The starting design is a 78-residue minibinder that lays two helices against a response regulator receiver protein from Roseiflexus. Its structure and every effect on binding below are a prediction model's plausible estimates, and none has been measured.

Target sequence: MQHILVVDNDPVAAMVTQQGLQRLLGKDVEVALAPSPGAAWLRCMREAVDLVIVDPSPPSRAAAALIKALHDERPHIPVVVLTAYDTPRLRTQMKRLGVRYYLAKPVELAELKNTVSGVLASLNTVQMSSAVN

Starting binder sequence: SNLTPAEKEERRKFLERIRRNWKSDLSQLKDLLKYHQEQLKAKGGTSEKDKELIRMAKAFIKIAKQRIASAERQLAAL

Predicted structure:
């Protein structure tokens, strides 16, 4: 079973993302909510987390700190960023933090699901290959 | 308060993006509401989980509509 952690302090957006993805991904994936970036960090340290979805909008020092901490301490966990404010500056910042998956809101749930499924599938392929440089 | 023309245009673009995002949230909440209403009916009206999700979806639809209206008022004030 694969585990996705959604980090979003907006309860409307949190419900849309978590419930929408859980419905589309089915029972082989658990989509959970972390109520804060700090709670997300603790969960990543204590439990298996295969992918983190984080919305740093409005700008949040705590969300950026989580992304940096994951980059530095748990680089195997891919991060997908969702943002309502897409700028070249934000894209550059996220790329420096190692974020490879960046989606500008609004995003159709089917597109988000396809991105997430593709990321999770690539984790299995990389693990099976194991001959990475 | 007194924005330059360039600042007004950036704020307009931001408000238009946020309005689109909240409209997308509203649409997704309506889909979730319909889905859980159908699940509740299929389960004979006894699913407490579906009842809770219906209640939450209805409350959040109201909030999304308020956010959209606020963005529209702010756009009109530019």
């Amino acid at each position: 079973m694969q585990h996705i952690l959604v980090v979003d302090n907006d309860p409307v957006a949190a419900m849309v993302t978590q419930q929408g993805l859980q419905r589309l991904l089915g029972k082989d994936v658990e989509v959970a909510l972390a109520p804060s970036p700090g709670a997300a960090w603790l969960r990543c340290m204590r439990e298996a987390v295969d992918l983190v979805i984080v919305d740093p909008s409005p700008p949040s020092r705590a969300a950026a700190a989580l992304i940096k901490a994951l980059h530095d301490e748990r680089p195997h966990i891919p991060v997908v960023v969702l943002t309502a404010y897409d700028t070249p500056r934000l894209r550059t910042q996220m790329k420096r933090l190692g974020v490879r998956y960046y989606l500008a809101k609004p995003v159709e749930l089917a597109e988000l699901k396809n991105t997430v499924s593709g990321v999770l599938a690539s984790l299995n392929t990389v693990q099976m290959s194991s001959a990475v440089n | 308060s007194n924005l330059t023309p360039a600042e007004k245009e950036e704020r307009r673009k931001f408000l238009e993006r946020i309005r689109r995002n909240w409209k997308s949230d509203l649409s997704q909440l309506k889909d979730l509401l319909k889905y859980h209403q159908e699940q509740l009916k299929a389960k004979g009206g006894t699913s407490e989980k579906d009842k809770e999700l219906i209640r939450m979806a209805k409350a959040f639809i109201k909030i999304a509509k308020q956010r959209i209206a606020s963005a529209e008022r702010q756009l009109a004030a530019l």

The binder's first helix spans target loops, at Tyr85, Lys105 and Pro106, and helical surface, at Val16, Gln19, Arg23 and Leu109. Its second helix covers the target's Pro11, Val12 and Met15 and forms a salt bridge with the target's Asp10. Every replacement is made in the binder, and each mutant is built on and compared with the running best, initially the starting design.

I18Q replaces a first-helix isoleucine that only grazes the target's Ala84. Predicted affinity increases, and the mutant becomes the running best. Gln18 makes equally little contact, so the interface does not explain the gain.

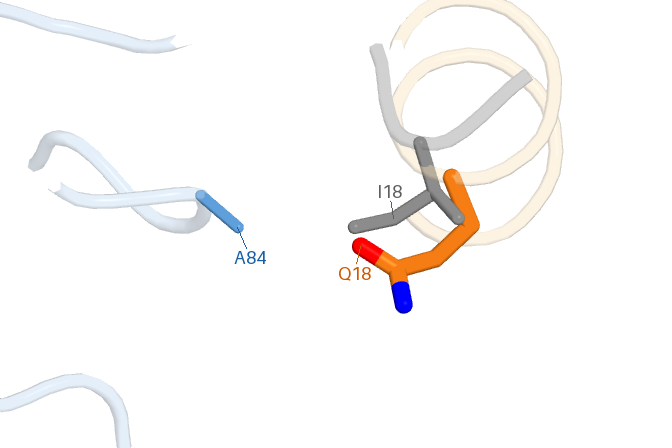
I18Q beside target Ala84, with the old side chain in gray, the new one in orange and target residues in blue. The close-ups each come from a single predicted structure, whose polar contacts are dashed; only those that persist from model to model count as bonds in the text.

Y35A removes a first-helix ring that rests against the target's Arg23. The result is a large predicted loss. The mutant cannot be placed reliably on the target, which suggests that the ring's broad contact with arginine helps anchor the binder.

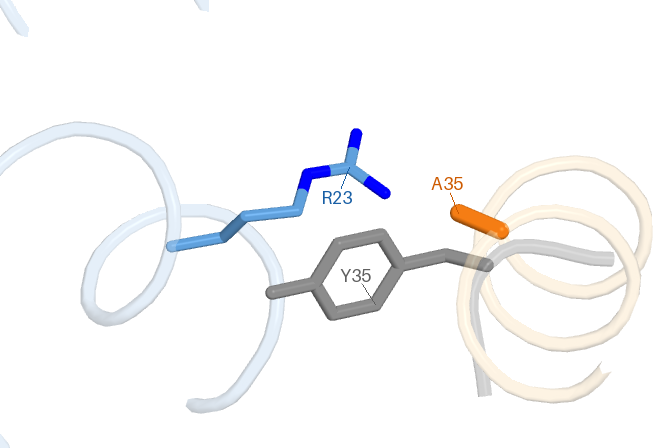
Y35A, overlaid on the earlier design's pose, with target Arg23.

L32Y changes the leucine one turn away, which lies against the target's Gln19. This is predicted to impair binding severely. No dependable binding arrangement emerges; perhaps tyrosine is too bulky for the space that leucine fills.

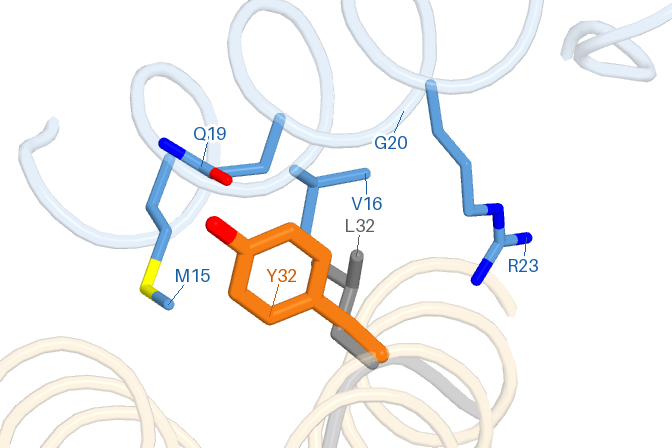
L32Y, superimposed on the earlier design's pose, with target Met15, Val16, Gln19, Gly20 and Arg23.

D25P replaces an aspartate that touches the target's Val16 and sits near the like-charged target Asp10. The mutant scores far below the running best. Pro25 hardly reaches Val16, and the binder's Arg67 loses its contact with target Val12. Proline lacks the backbone NH that a helix uses for hydrogen bonding, so distortion probably outweighs any relief of repulsion.

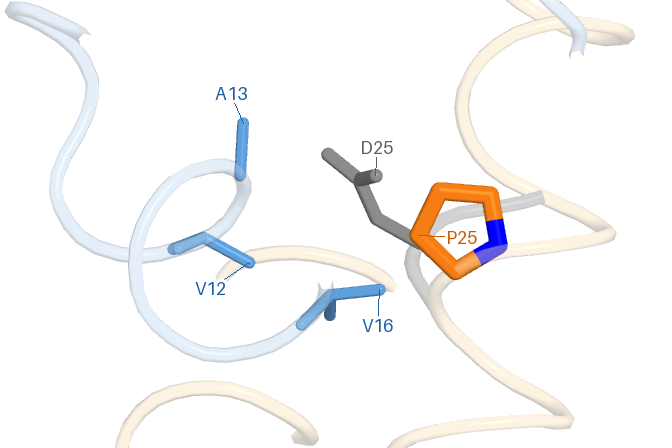
D25P with target Val12, Ala13 and Val16.

R67N shortens the second-helix arginine that pairs with the target's Asp10 and leans on its Val12. Predicted affinity decreases sharply. The binder's placement becomes uncertain, plausibly because asparagine has neither the charge nor the reach for that salt bridge.

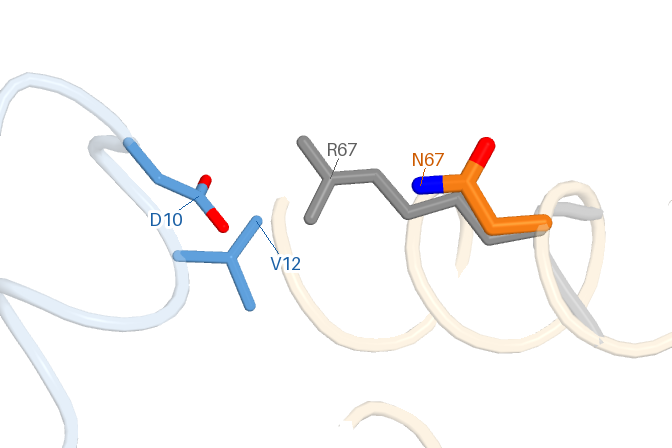
R67N, laid over the earlier design's pose, with target Asp10 and Val12.

I63Y puts an aromatic ring in place of a second-helix isoleucine that also contacts target Val12. A large predicted loss follows. Tyr63 still meets Val12, so the contacts offer no clear explanation, though a compact aliphatic side chain may fit the valine better.

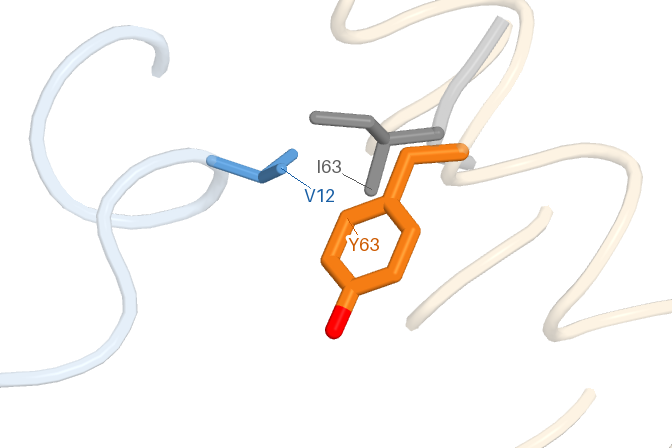
I63Y beside target Val12.

R17F replaces a first-helix arginine that brushes the target's Ala84. It is predicted to diminish binding. Phe17 actually sits more fully against Ala84, so extra contact alone is no guarantee of improvement. This peripheral position may prefer a polar side chain.

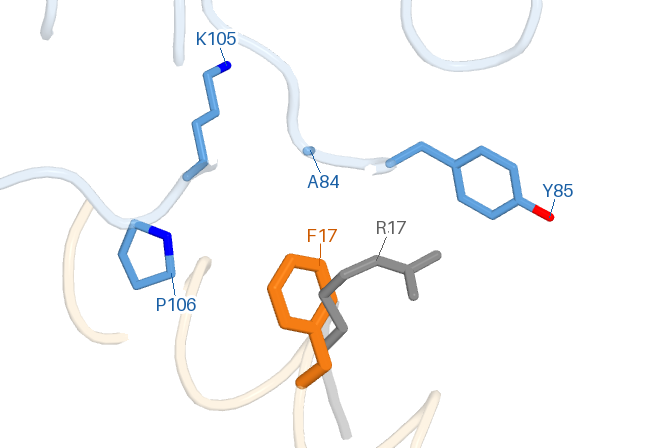
R17F with target Ala84, Tyr85, Lys105 and Pro106.

L32D exchanges the leucine against target Gln19 for a short acidic residue. The mutant scores far below the running best. Its position on the target is unresolved; a likely cost is putting a charge, which prefers water, where a nonpolar side chain sat.

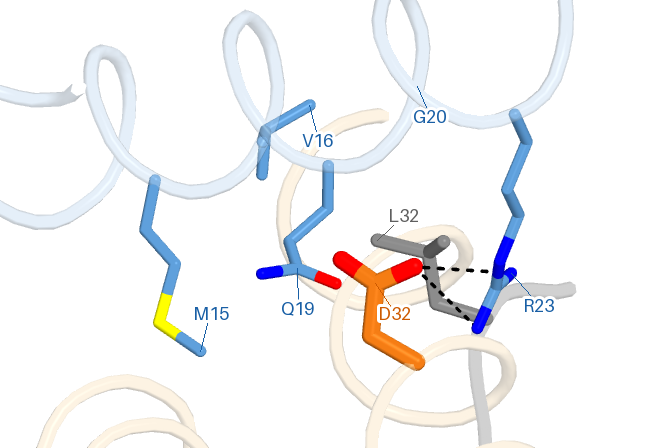
L32D with target Met15, Val16, Gln19, Gly20 and Arg23.

D31E lengthens a first-helix aspartate that just reaches the target's Arg23. Predicted affinity is essentially unchanged, and the replacement is not kept. Glu31 does form a salt bridge with Arg23, but the cost of shedding water and ordering a flexible side chain may cancel the attraction.

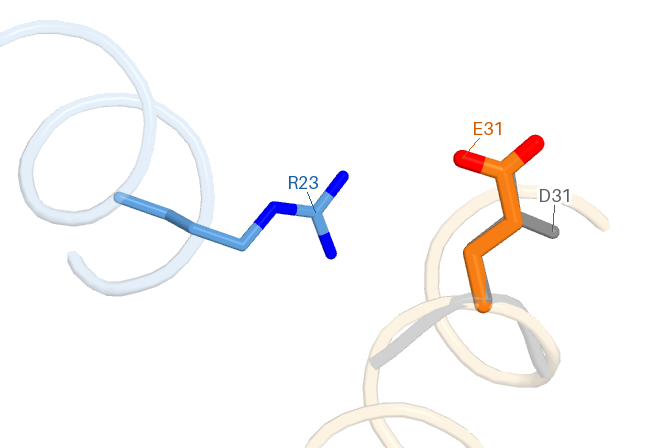
D31E beside target Arg23.

L32E places a longer acid at the leucine that meets target Gln19. The predicted loss is large, and again no reliable complex emerges. With tyrosine, aspartate and glutamate all faring poorly, the position appears to need both leucine's moderate size and its nonpolar character.

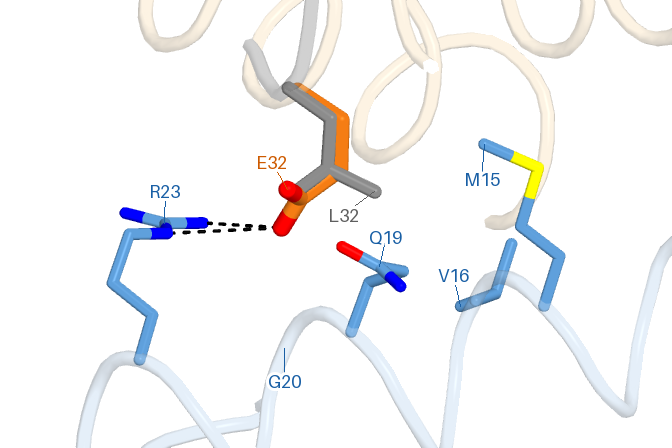
L32E with target Met15, Val16, Lgn19, Gly20 and Arg23.

S24L enlarges a first-helix serine that lightly touches the target's Pro106. It is predicted to boost binding and joins I18Q in the running best. Leu24 lies along target Pro106, Val107 and Glu108, although the binder's Asp25 loses its contact with target Val16. Leucine probably covers loop surface that serine is too small to reach.

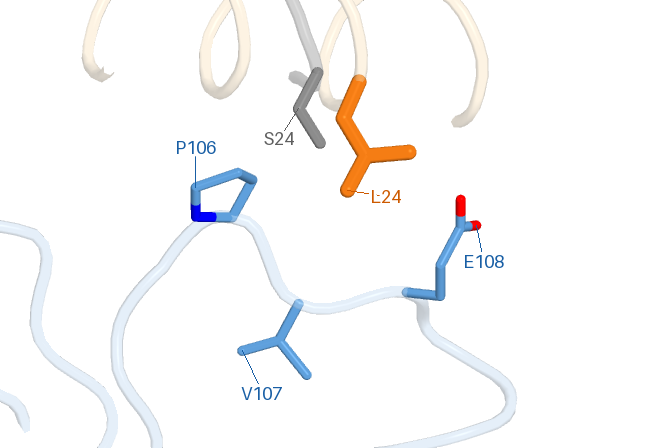
S24L with target Pro106, Val107 and Glu108.

R67N is now made alongside Leu24, with the old arginine still engaging target Asp10 and Val12. Predicted affinity decreases steeply. Asn67 has no consistent partner on the target, and although the binder's Asp25 regains target Val16, that evidently does not compensate. The same outcome in two backgrounds strengthens the case for arginine here.

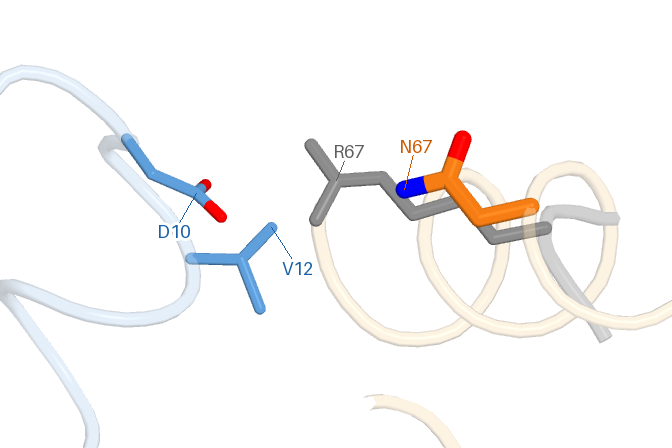
R67N with target Asp10 and Val12.

Y35Q swaps the ring against target Arg23 for a flexible amide. This is predicted to impair binding greatly. Gln35 keeps the contact and adds a hydrogen bond to Arg23, but the binder's Asp25 and Leu53 lose their contacts with target Val12 and Gln19, respectively. Taken with Y35A, this suggests that the ring helps seat the binder in a way one hydrogen bond cannot.

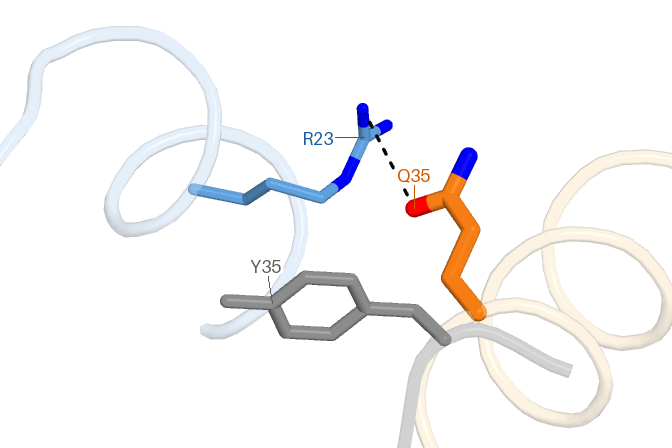
Y35Q beside target Arg23.

R17N replaces an arginine that, in the current running best, skims the target's Lys105 and Pro106. The mutant scores about level and is set aside. Asn17 hydrogen-bonds to the backbone of Lys105 with no evident net benefit, consistent with a position that accepts polar residues more readily than phenylalanine.

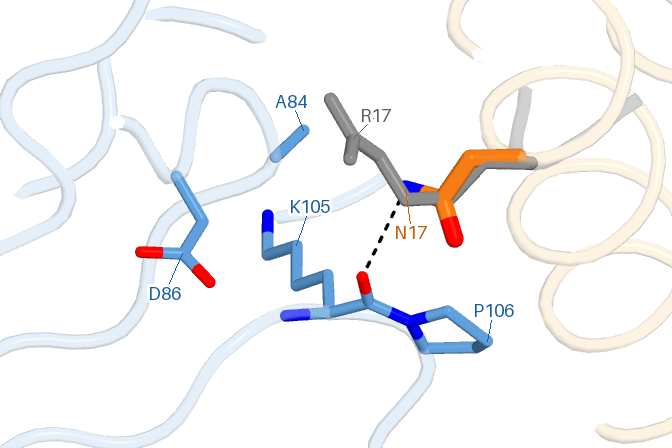
R17N with target Ala84, Asp86, Lys105 and Pro106.

Q28L puts a nonpolar side chain in place of the first-helix glutamine against target Val16 and Leu109. Predicted binding holds steady, so Gln28 stays. Leu28 meets the same residues; elsewhere, the binder's His36 gains a hydrogen bond to target Gln19 while its Leu24 loses target Val107. These changes may offset one another.

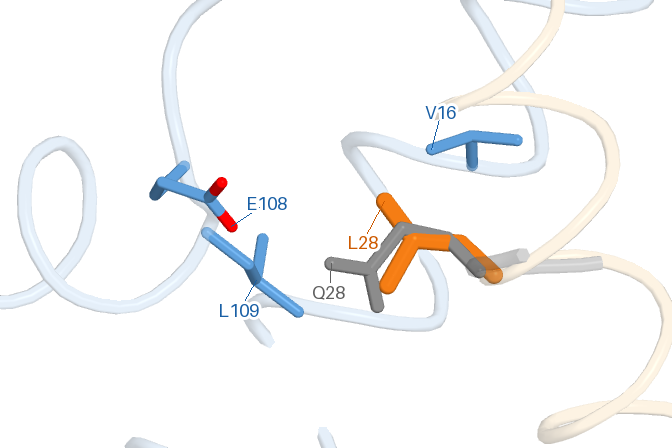
Q28L with target Val16, Glu108 and Leu109.

F60N substitutes a small amide for the second-helix phenylalanine covering target Pro11, Val12 and Met15. The result is a predicted gain, and the replacement is carried forward. Asn60 still contacts Pro11 and Val12 and adds a hydrogen bond to the Pro11 backbone, while the binder's Leu29 and Ala57 now meet Met15. The binder's Asp25 also regains target Val16 and is no longer close to target Asp10. The smaller residue may let both helices settle more snugly.

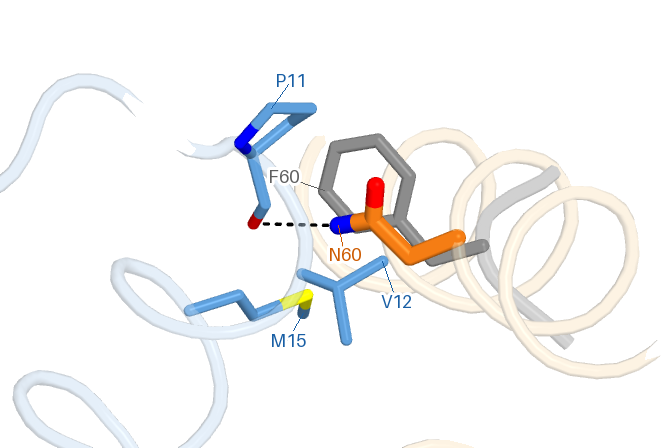
F60N with target Pro11, Val12 and Met15.

F14A removes a first-helix ring that rests on the target's Tyr85. There is no appreciable change in predicted affinity, and Phe14 is retained. Ala14 makes no lasting contact with the target, which suggests that this aromatic pairing contributes little.

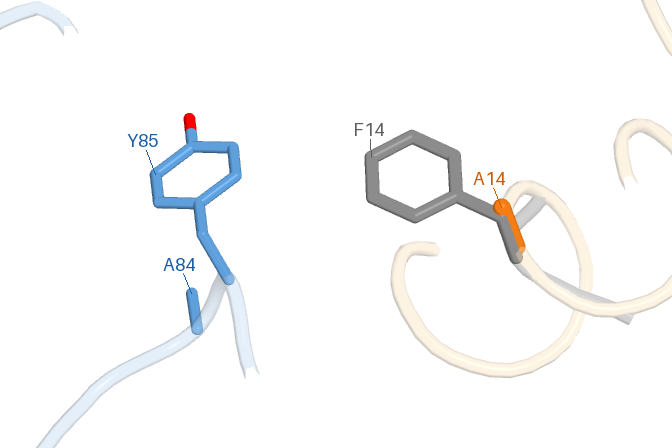
F14A with target Ala84 and Tyr85.

The best design overall combines I18Q, S24L and F60N. It scores far above the starting design, and its interface is predicted with confidence.

Final binder sequence: SNLTPAEKEERRKFLERQRRNWKLDLSQLKDLLKYHQEQLKAKGGTSEKDKELIRMAKANIKIAKQRIASAERQLAAL

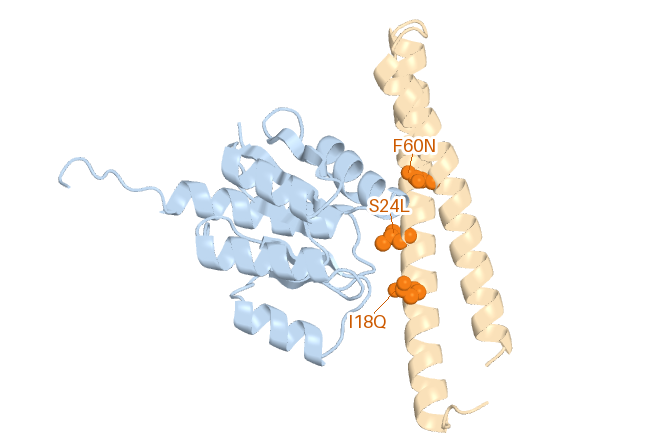
The whole final complex, with the target in pale blue, the binder in pale orange and the side chains changed by I18Q, S24L and F60N as orange spheres.

Against this target, the predictions favor an interface carried by four binder residues: a medium-sized nonpolar Leu32 against target Gln19, an aromatic Tyr35 against target Arg23, a compact aliphatic Ile63 against target Val12, and a long, positive Arg67 paired with target Asp10. They also favor leucine at binder position 24, along the target loop from Pro106 to Glu108, and asparagine at 60, where a small amide can bond to the backbone of target Pro11. Glutamine is preferred to isoleucine at 18, for reasons the contacts leave open.

Binder positions 14, 28 and 31 tolerate the replacements tried, as does 17 with asparagine, and the added polar bonds at 17 and 31 bring no predicted gain. The predictions argue against proline within the helix at 25, an acid at 32, the aromatic replacements at 17, 32 and 63, and giving up either the ring at 35 or the arginine at 67.